Researcher: The target is the CRISPR-associated endonuclease Cas9.

Target sequence: MSRKKLNQSERKKIFNKTDGHCAYCGTELEFGKMQIDHIVPISRGGEDDEKNMIAACRSCNHYKSTLFLEEFRSEIEKWHQRLMRDSVTYKNAIRYGVVEHKSKEIVFYFETIQ

Starting minibinder: MDLTVDEDVEVTPIEYPDPDVDAYLFTHRGHRFRLLAFEDEDGQWEVVAHYIDDDGREHLADPEDGIYRGYVDDEVIEFTVEYRPRRRRR

Folding the sequences together gives this model.
């Protein structure tokens, strides 16, 4: 849980780290609704300073929650195998080319713009 | 109640730091889960589920259109969530 309240200048710096996009999925963000994620969660020893802060959409922020970055990546990387086993809809979407499995690893947006 | 899990699982609303998030706890087959309901960037309600292990660490449950799968050790715990917010925020 973050204890630090950031002013608008500090929030803008974080917003601009990823050009106004969610650091994880890359979706465009509205500045006023930007979530600030601690890359290393405070509850798990992360520092409450700007270098540990990044912009996220609400979905990614809540999906990642208090997971470490590699835990979050690892969970997402398991989805294709699990969906092929457990979801008739996904299996057929792959079968008929509605979706395509392209990745053998997940790369977050912020990793693509370094 | 704005949210139900399966037909007979008792869920408990809890406080959450973000006032725009509705949070709930429940136990299913001996394992603790937390639900977060919120509006996504498109203004649509989304529900995220986490399994909470005995050390208090969170594990993301796999979501699929109202069905969630928690992968707890060698067990897969599947449950459905229906969420019907009673009011819209403006």
């Amino acid at each position: 849980m973050s204890r630090k309240k950031l002013n608008q200048s500090e929030r803008k710096k974080i917003f601009n780290k990823t050009d106004g996009h969610c650091a994880y999925c890359g979706t465009e963000l509205e500045f006023g609704k930007m979530q600030i994620d601690h890359i290393v969660p405070i509850s798990r020893g992360g520092e409450d300073d700007e270098k540990n802060m990044i912009a996220a959409c609400r979905s990614c922020n809540h999906y990642k929650s208090t997971l470490f970055l590699e835990e979050f990546r690892s969970e997402i990387e398991k989805w294709h195998q699990r969906l092929m086993r457990d979801s008739v809809t996904y299996k057929n979407a792959i079968r008929y080319g509605v979706v395509e499995h392209k990745s053998k690893e997940i790369v977050f947006y912020f990793e693509t713009i370094q | 109640m704005d949210l139900t899990v399966d037909e007979d699982v008792e869920v408990t609303p809890i406080e959450y730091p973000d006032p725009d998030v509705d949070a709930y706890l429940f136990t299913h087959r001996g394992h603790r889960f937390r639900l977060l309901a919120f509006e996504d960037e498109d203004g649509q309600w989304e529900v995220v589920a986490h399994y909470i292990d005995d050390d208090g660490r969170e594990h993301l449950a796999d979501p699929e259109d109202g069905i969630y799968r928690g992968y707890v050790d060698d067990e897969v715990i599947e449950f459905t969530v229906e969420y019907r917010p009673r009011r819209r925020r403006r």

Modeller: All structures and effects discussed here are computed, not measured in experiments.

Researcher: Is the binder swap R34K neutral for binding?

Modeller: No, it's predicted to be detrimental. Binder Arg34 hydrogen-bonds to target Ser65, whereas lysine finds no stable partner, perhaps because of its shorter reach. Binder Glu58 also loses its hold on target Thr66.

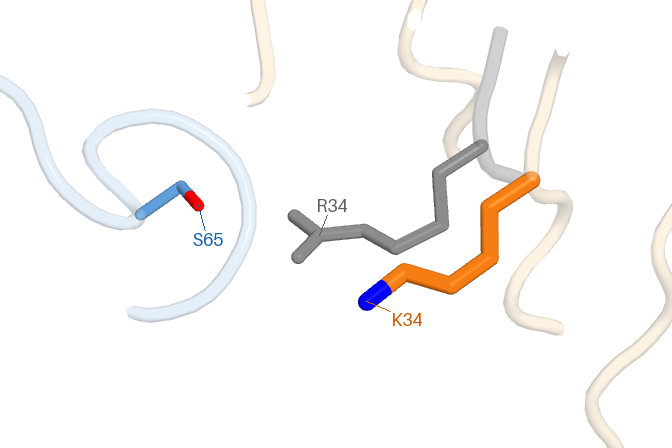
R34K beside target Ser65, with the old side chain gray, the new one orange and target residues blue. Dashes in these pictures mark polar contacts in a single prediction; the discussion ignores those that don't recur across predictions.

Researcher: Does P17I improve complementarity with the target?

Modeller: No, predicted binding worsens. The binder's loop proline rests against target Met1, and isoleucine gives up that contact. Proline's rigidity may also help shape the loop.

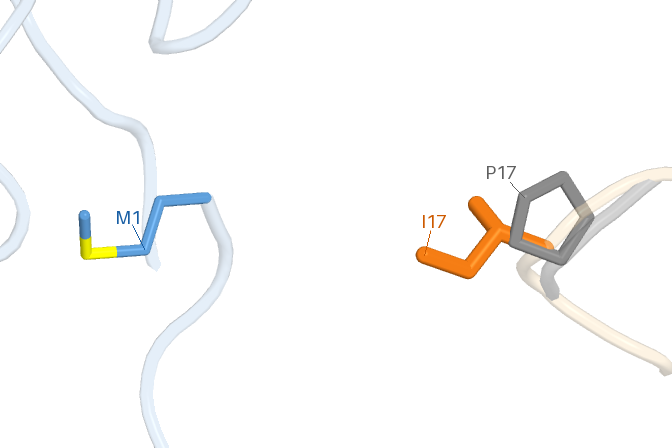
P17I near target Met1.

Researcher: Would one expect the E64D variant to bind less well than the running best?

Modeller: No, much better binding is expected, and it becomes the running best. The shorter acid on strand 6 keeps the hydrogen bond to target Ser87 and adds contact with target Leu83, while binder Leu60 meets target Glu75. This suggests a closer fit.

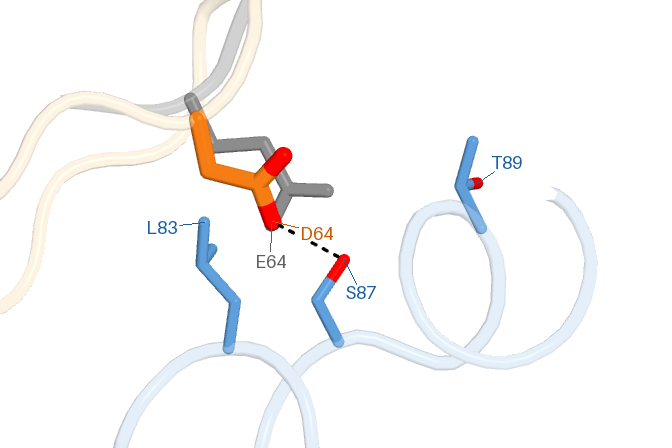
E64D with target Leu83, Ser87 and Thr89.

Researcher: Tell me whether D18Q+V48Y affects binding.

Modeller: It seems to: predicted binding weakens greatly. Binder Gln18 touches target His62 but forfeits the salt bridge to target Arg58. On strand 4, binder Tyr48 adds target Ser59 to valine's contacts, while binder Glu46 loses its hydrogen bond to target Tyr63. Lost charge, crowding or both could be responsible.

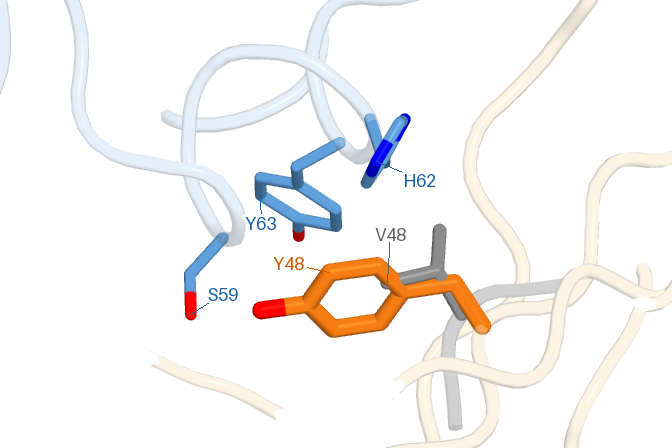
V48Y with target Ser59, His62 and Tyr63.

Researcher: Is binding lower or higher after E41D+L60E?

Modeller: Far lower in the prediction, with no reliable arrangement of the complex to inspect. Binder Leu60 lies against target Tyr63, Glu75 and Trp79, so an acid there might be both buried and repelled, though this variant doesn't separate the swaps.

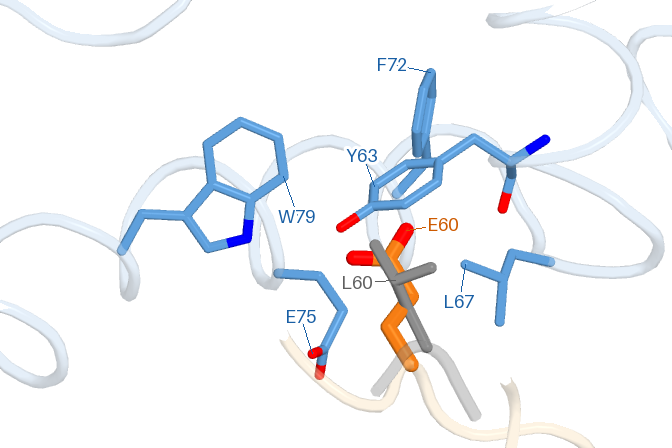
L60E with target Tyr63, Phe72, Glu75 and Trp79.

Researcher: Briefly, what is the expected effect of Y71V?

Modeller: It's expected to diminish binding severely. Binder Tyr71, on strand 7, leans on target Arg82 and hydrogen-bonds to target Asp86. Valine lacks the reach and the hydroxyl, a plausible cause, although the variant's placement is too uncertain to confirm it.

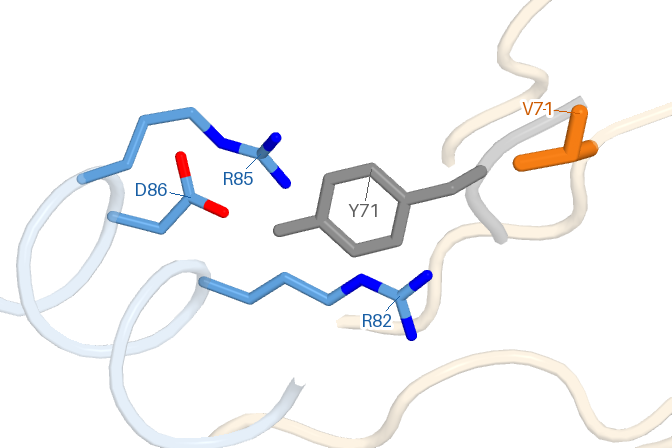
Y71V with target Arg82, Arg85 and Asp86.

Researcher: Is D62S+V76A a neutral change?

Modeller: No, it's modelled as detrimental. Binder Asp62 forms a salt bridge with target Arg82 and a hydrogen bond with target Trp79, whereas serine only grazes them. Binder position 76 is marginal before and after, so the serine seems the likelier cause.

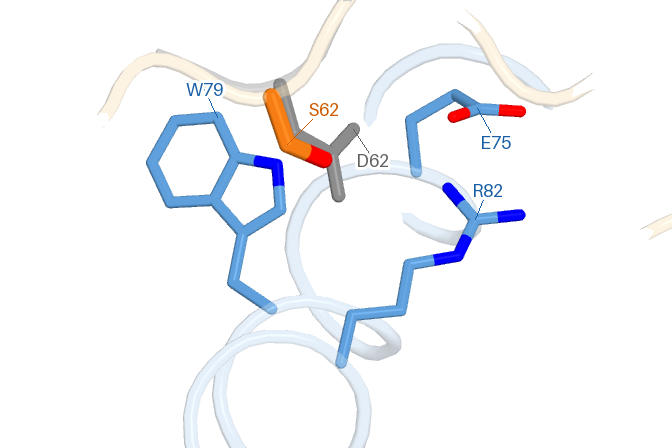
D62S with target Glu75, Trp79 and Arg82.

Researcher: Does L36Y+D64L improve the fit at the interface?

Modeller: No, computed binding is far worse, and no dependable binding mode emerges. Leucine cannot reproduce the hydrogen bond from binder Asp64 to target Ser87, and tyrosine on strand 3 may crowd target His62, which binder Leu36 touches. Either could matter.

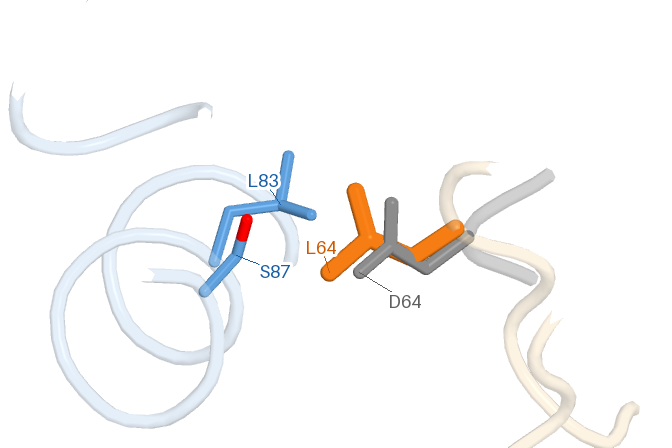
D64L with target Leu83 and Ser87.

Researcher: Would one anticipate weaker binding with D65G?

Modeller: No, comparable binding is anticipated, and the swap isn't kept. Neither aspartate nor glycine at this loop position engages the target consistently.

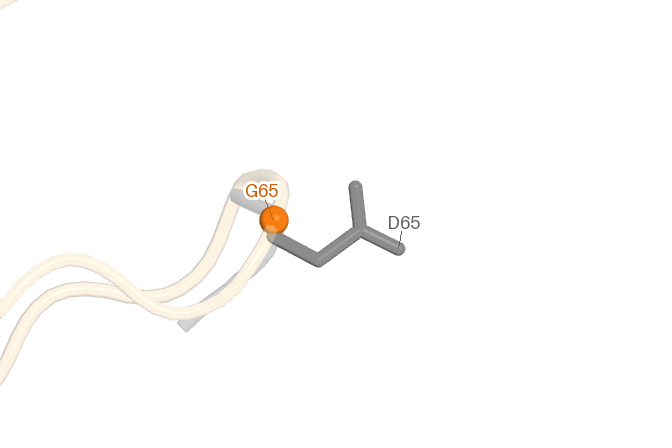
D65G, with no target residue near enough to draw.

Researcher: Tell me whether E41D+D62L changes how well the binder binds.

Modeller: It seems to: predicted binding improves, and both swaps join E64D in the running best. Binder Asp41, in a loop, preserves glutamate's contacts with target Cys57 and the backbone of target Arg58. Binder Leu62 trades polar bonds for packing against target Trp79, Arg82 and Leu83, and removes a negative charge near target Glu75. Binder Leu60 also reaches target Phe72. Better packing and less repulsion are plausible reasons, but neither swap is tested alone.

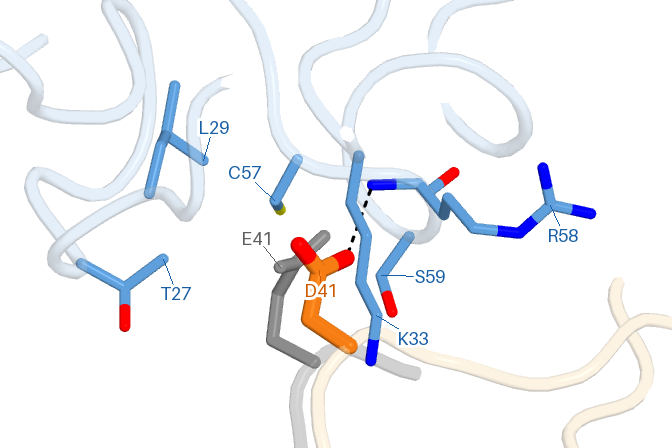
E41D with target Lys33, Cys57, Arg58 and Ser59.

Researcher: Is binding lower or higher after P17D?

Modeller: Neither; the prediction is essentially the same, so proline stays. In the current running best, binder Pro17 has no lasting target contact, and aspartate makes none either.

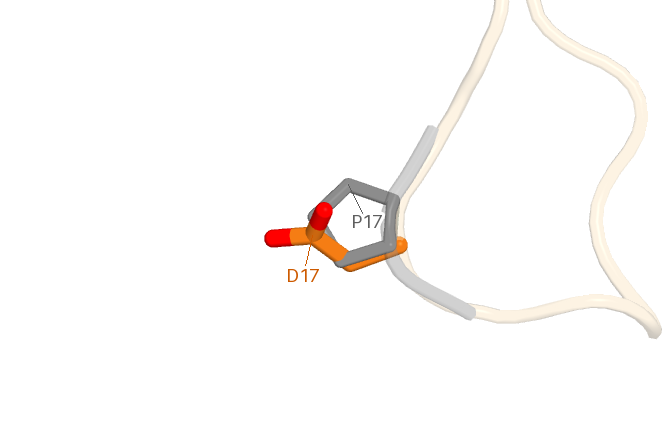
P17D, with no target residue close enough to show.

Researcher: In short, what should F38I do to binding?

Modeller: It's expected to diminish it sharply. On strand 3, binder Phe38 spreads across target Arg58, Ser59 and His62. Isoleucine retains only the histidine contact, suggesting that this helical surface needs a broad, flat side chain as well as hydrophobicity.

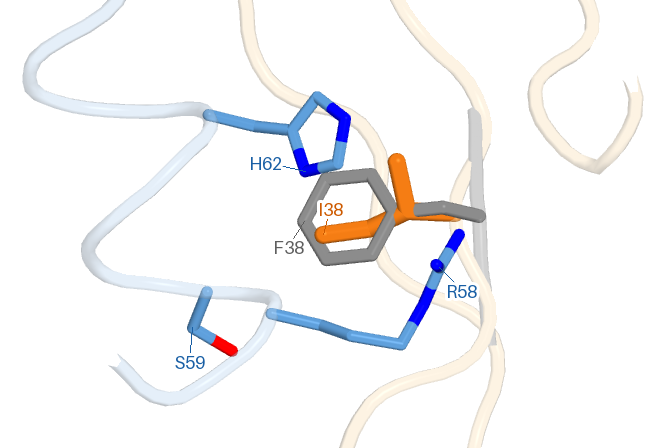
F38I with target Arg58, Ser59 and His62.

Researcher: Is E46K+L62F neutral as far as binding goes?

Modeller: No, it's predicted to be highly detrimental. Lysine loses the hydrogen bonds that binder Glu46 makes to target Ser59 and Tyr63. Binder Phe62 keeps only target Trp79 among leucine's partners, and binder Val48 and His50 lose contacts too. The charge reversal, the bulkier ring or both may shift the binder.

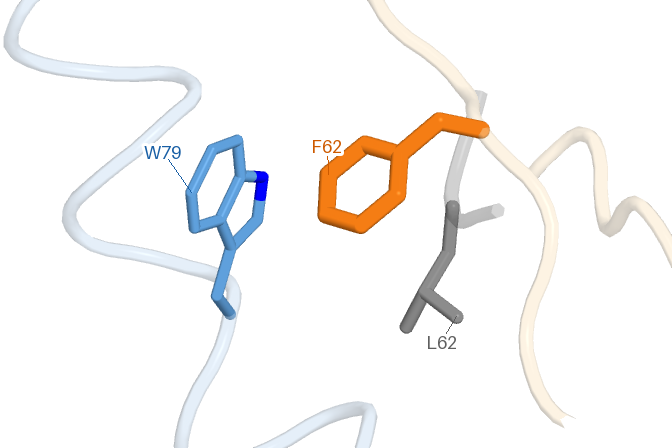
L62F near target Trp79, with the old binder laid onto the new pose.

Researcher: Does T27E improve complementarity?

Modeller: No, modelled binding is about unchanged, and the running best stands. This strand 2 position makes no persistent target contact with either side chain, so the added charge has no evident partner.

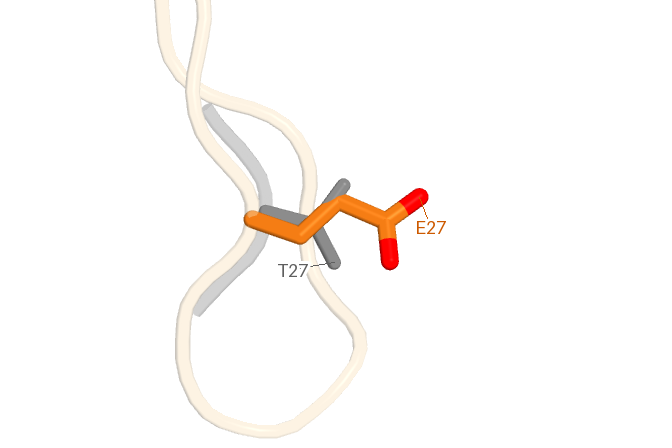
T27E, with no target residue within drawing range.

Researcher: Would one expect Y71W to bind less well than the running best?

Modeller: Yes, much weaker binding is expected. Tryptophan still touches target Arg82 and hydrogen-bonds to target Asp86, so the local contacts don't explain it. Elsewhere, binder His50, Glu58 and Leu60 lose packing against target Ser65, Thr66 and Glu75, respectively. The larger ring may disturb the wider fit.

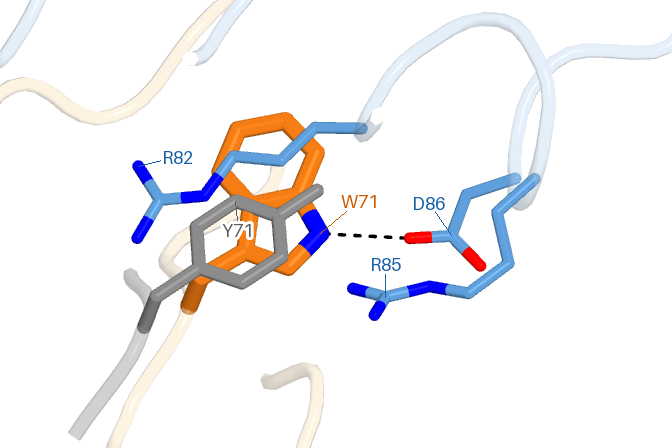
Y71W with target Arg82, Arg85 and Asp86.

Researcher: Tell me whether D18A+H50E affects binding.

Modeller: It seems to: computed binding weakens drastically, and the binder can't be placed with confidence. Alanine cannot form the salt bridge to target Arg58. Binder His50, on strand 4, hydrogen-bonds to the backbone of target Tyr63 and nestles against that residue and target Ser65, a role glutamate may fill poorly. Each swap's share is unknown.

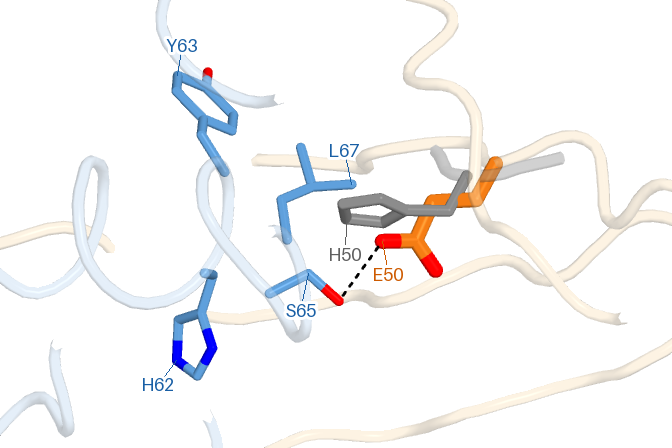
H50E with target His62, Tyr63, Ser65 and Leu67.

Researcher: Is binding lower or higher after D41N+V76A?

Modeller: Neither; it's predicted to be about the same, so the pair isn't kept. Binder Asn41 retains aspartate's contacts and adds a hydrogen bond to the backbone of target Lys33, while binder Ala76 only brushes the target. Binder Asp74 gains a salt bridge to target Arg82, yet the extra contacts bring no clear benefit.

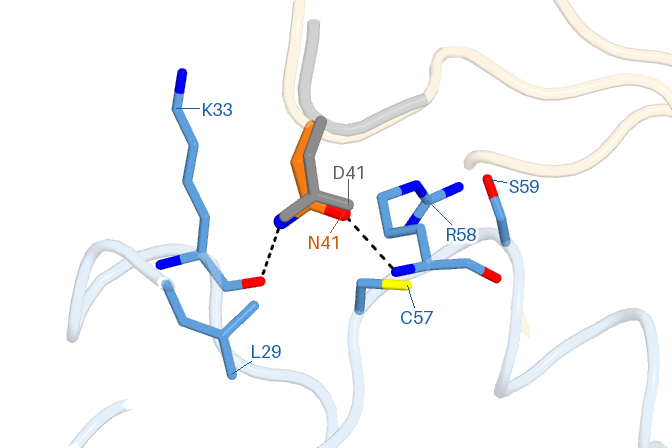
D41N with target Lys33, Cys57, Arg58 and Ser59.

Researcher: Which design is best overall?

Modeller: The one carrying E41D+D62L+E64D, which has a confidently modelled interface and is predicted to bind far better than the start.

Its sequence: MDLTVDEDVEVTPIEYPDPDVDAYLFTHRGHRFRLLAFEDDDGQWEVVAHYIDDDGREHLALPDDGIYRGYVDDEVIEFTVEYRPRRRRR

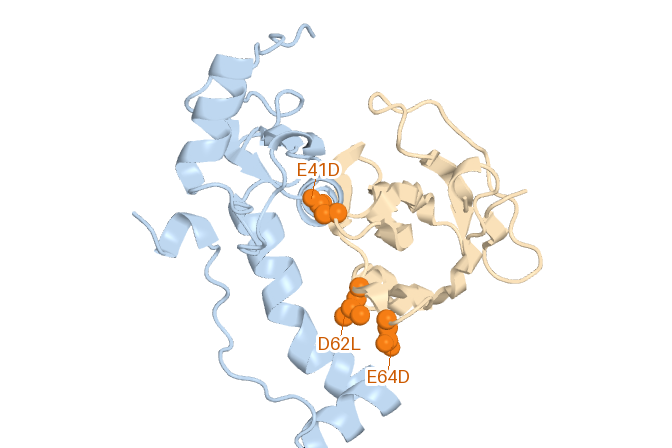
The whole final complex, with the target pale blue, the binder pale orange and side chains that differ from the start as orange spheres.

Researcher: What does this target want from a binder?

Modeller: Along target Arg58 to Thr66, the predictions favor a mix of polar bonds and close packing. On the binder, that means an acid at 18 to pair with target Arg58, a flat aromatic at 38, compact Val48, and hydrogen bonds from Arg34, Glu46, His50 and Glu58. Binder position 41 appears to accept either an acid or a small amide.

Along target Phe72 to Ser87, they favor leucines at binder positions 60 and 62 against target Trp79, a short acid at 64 for target Ser87, and tyrosine at 71 for target Arg82 and Asp86. Several of these preferences rest only on paired swaps or modelled contacts, so they are tentative.

They offer little for swaps outside the interface, and they disfavor lysine at binder position 34, isoleucine at 17 or 38, and either shrinking or enlarging binder Tyr71.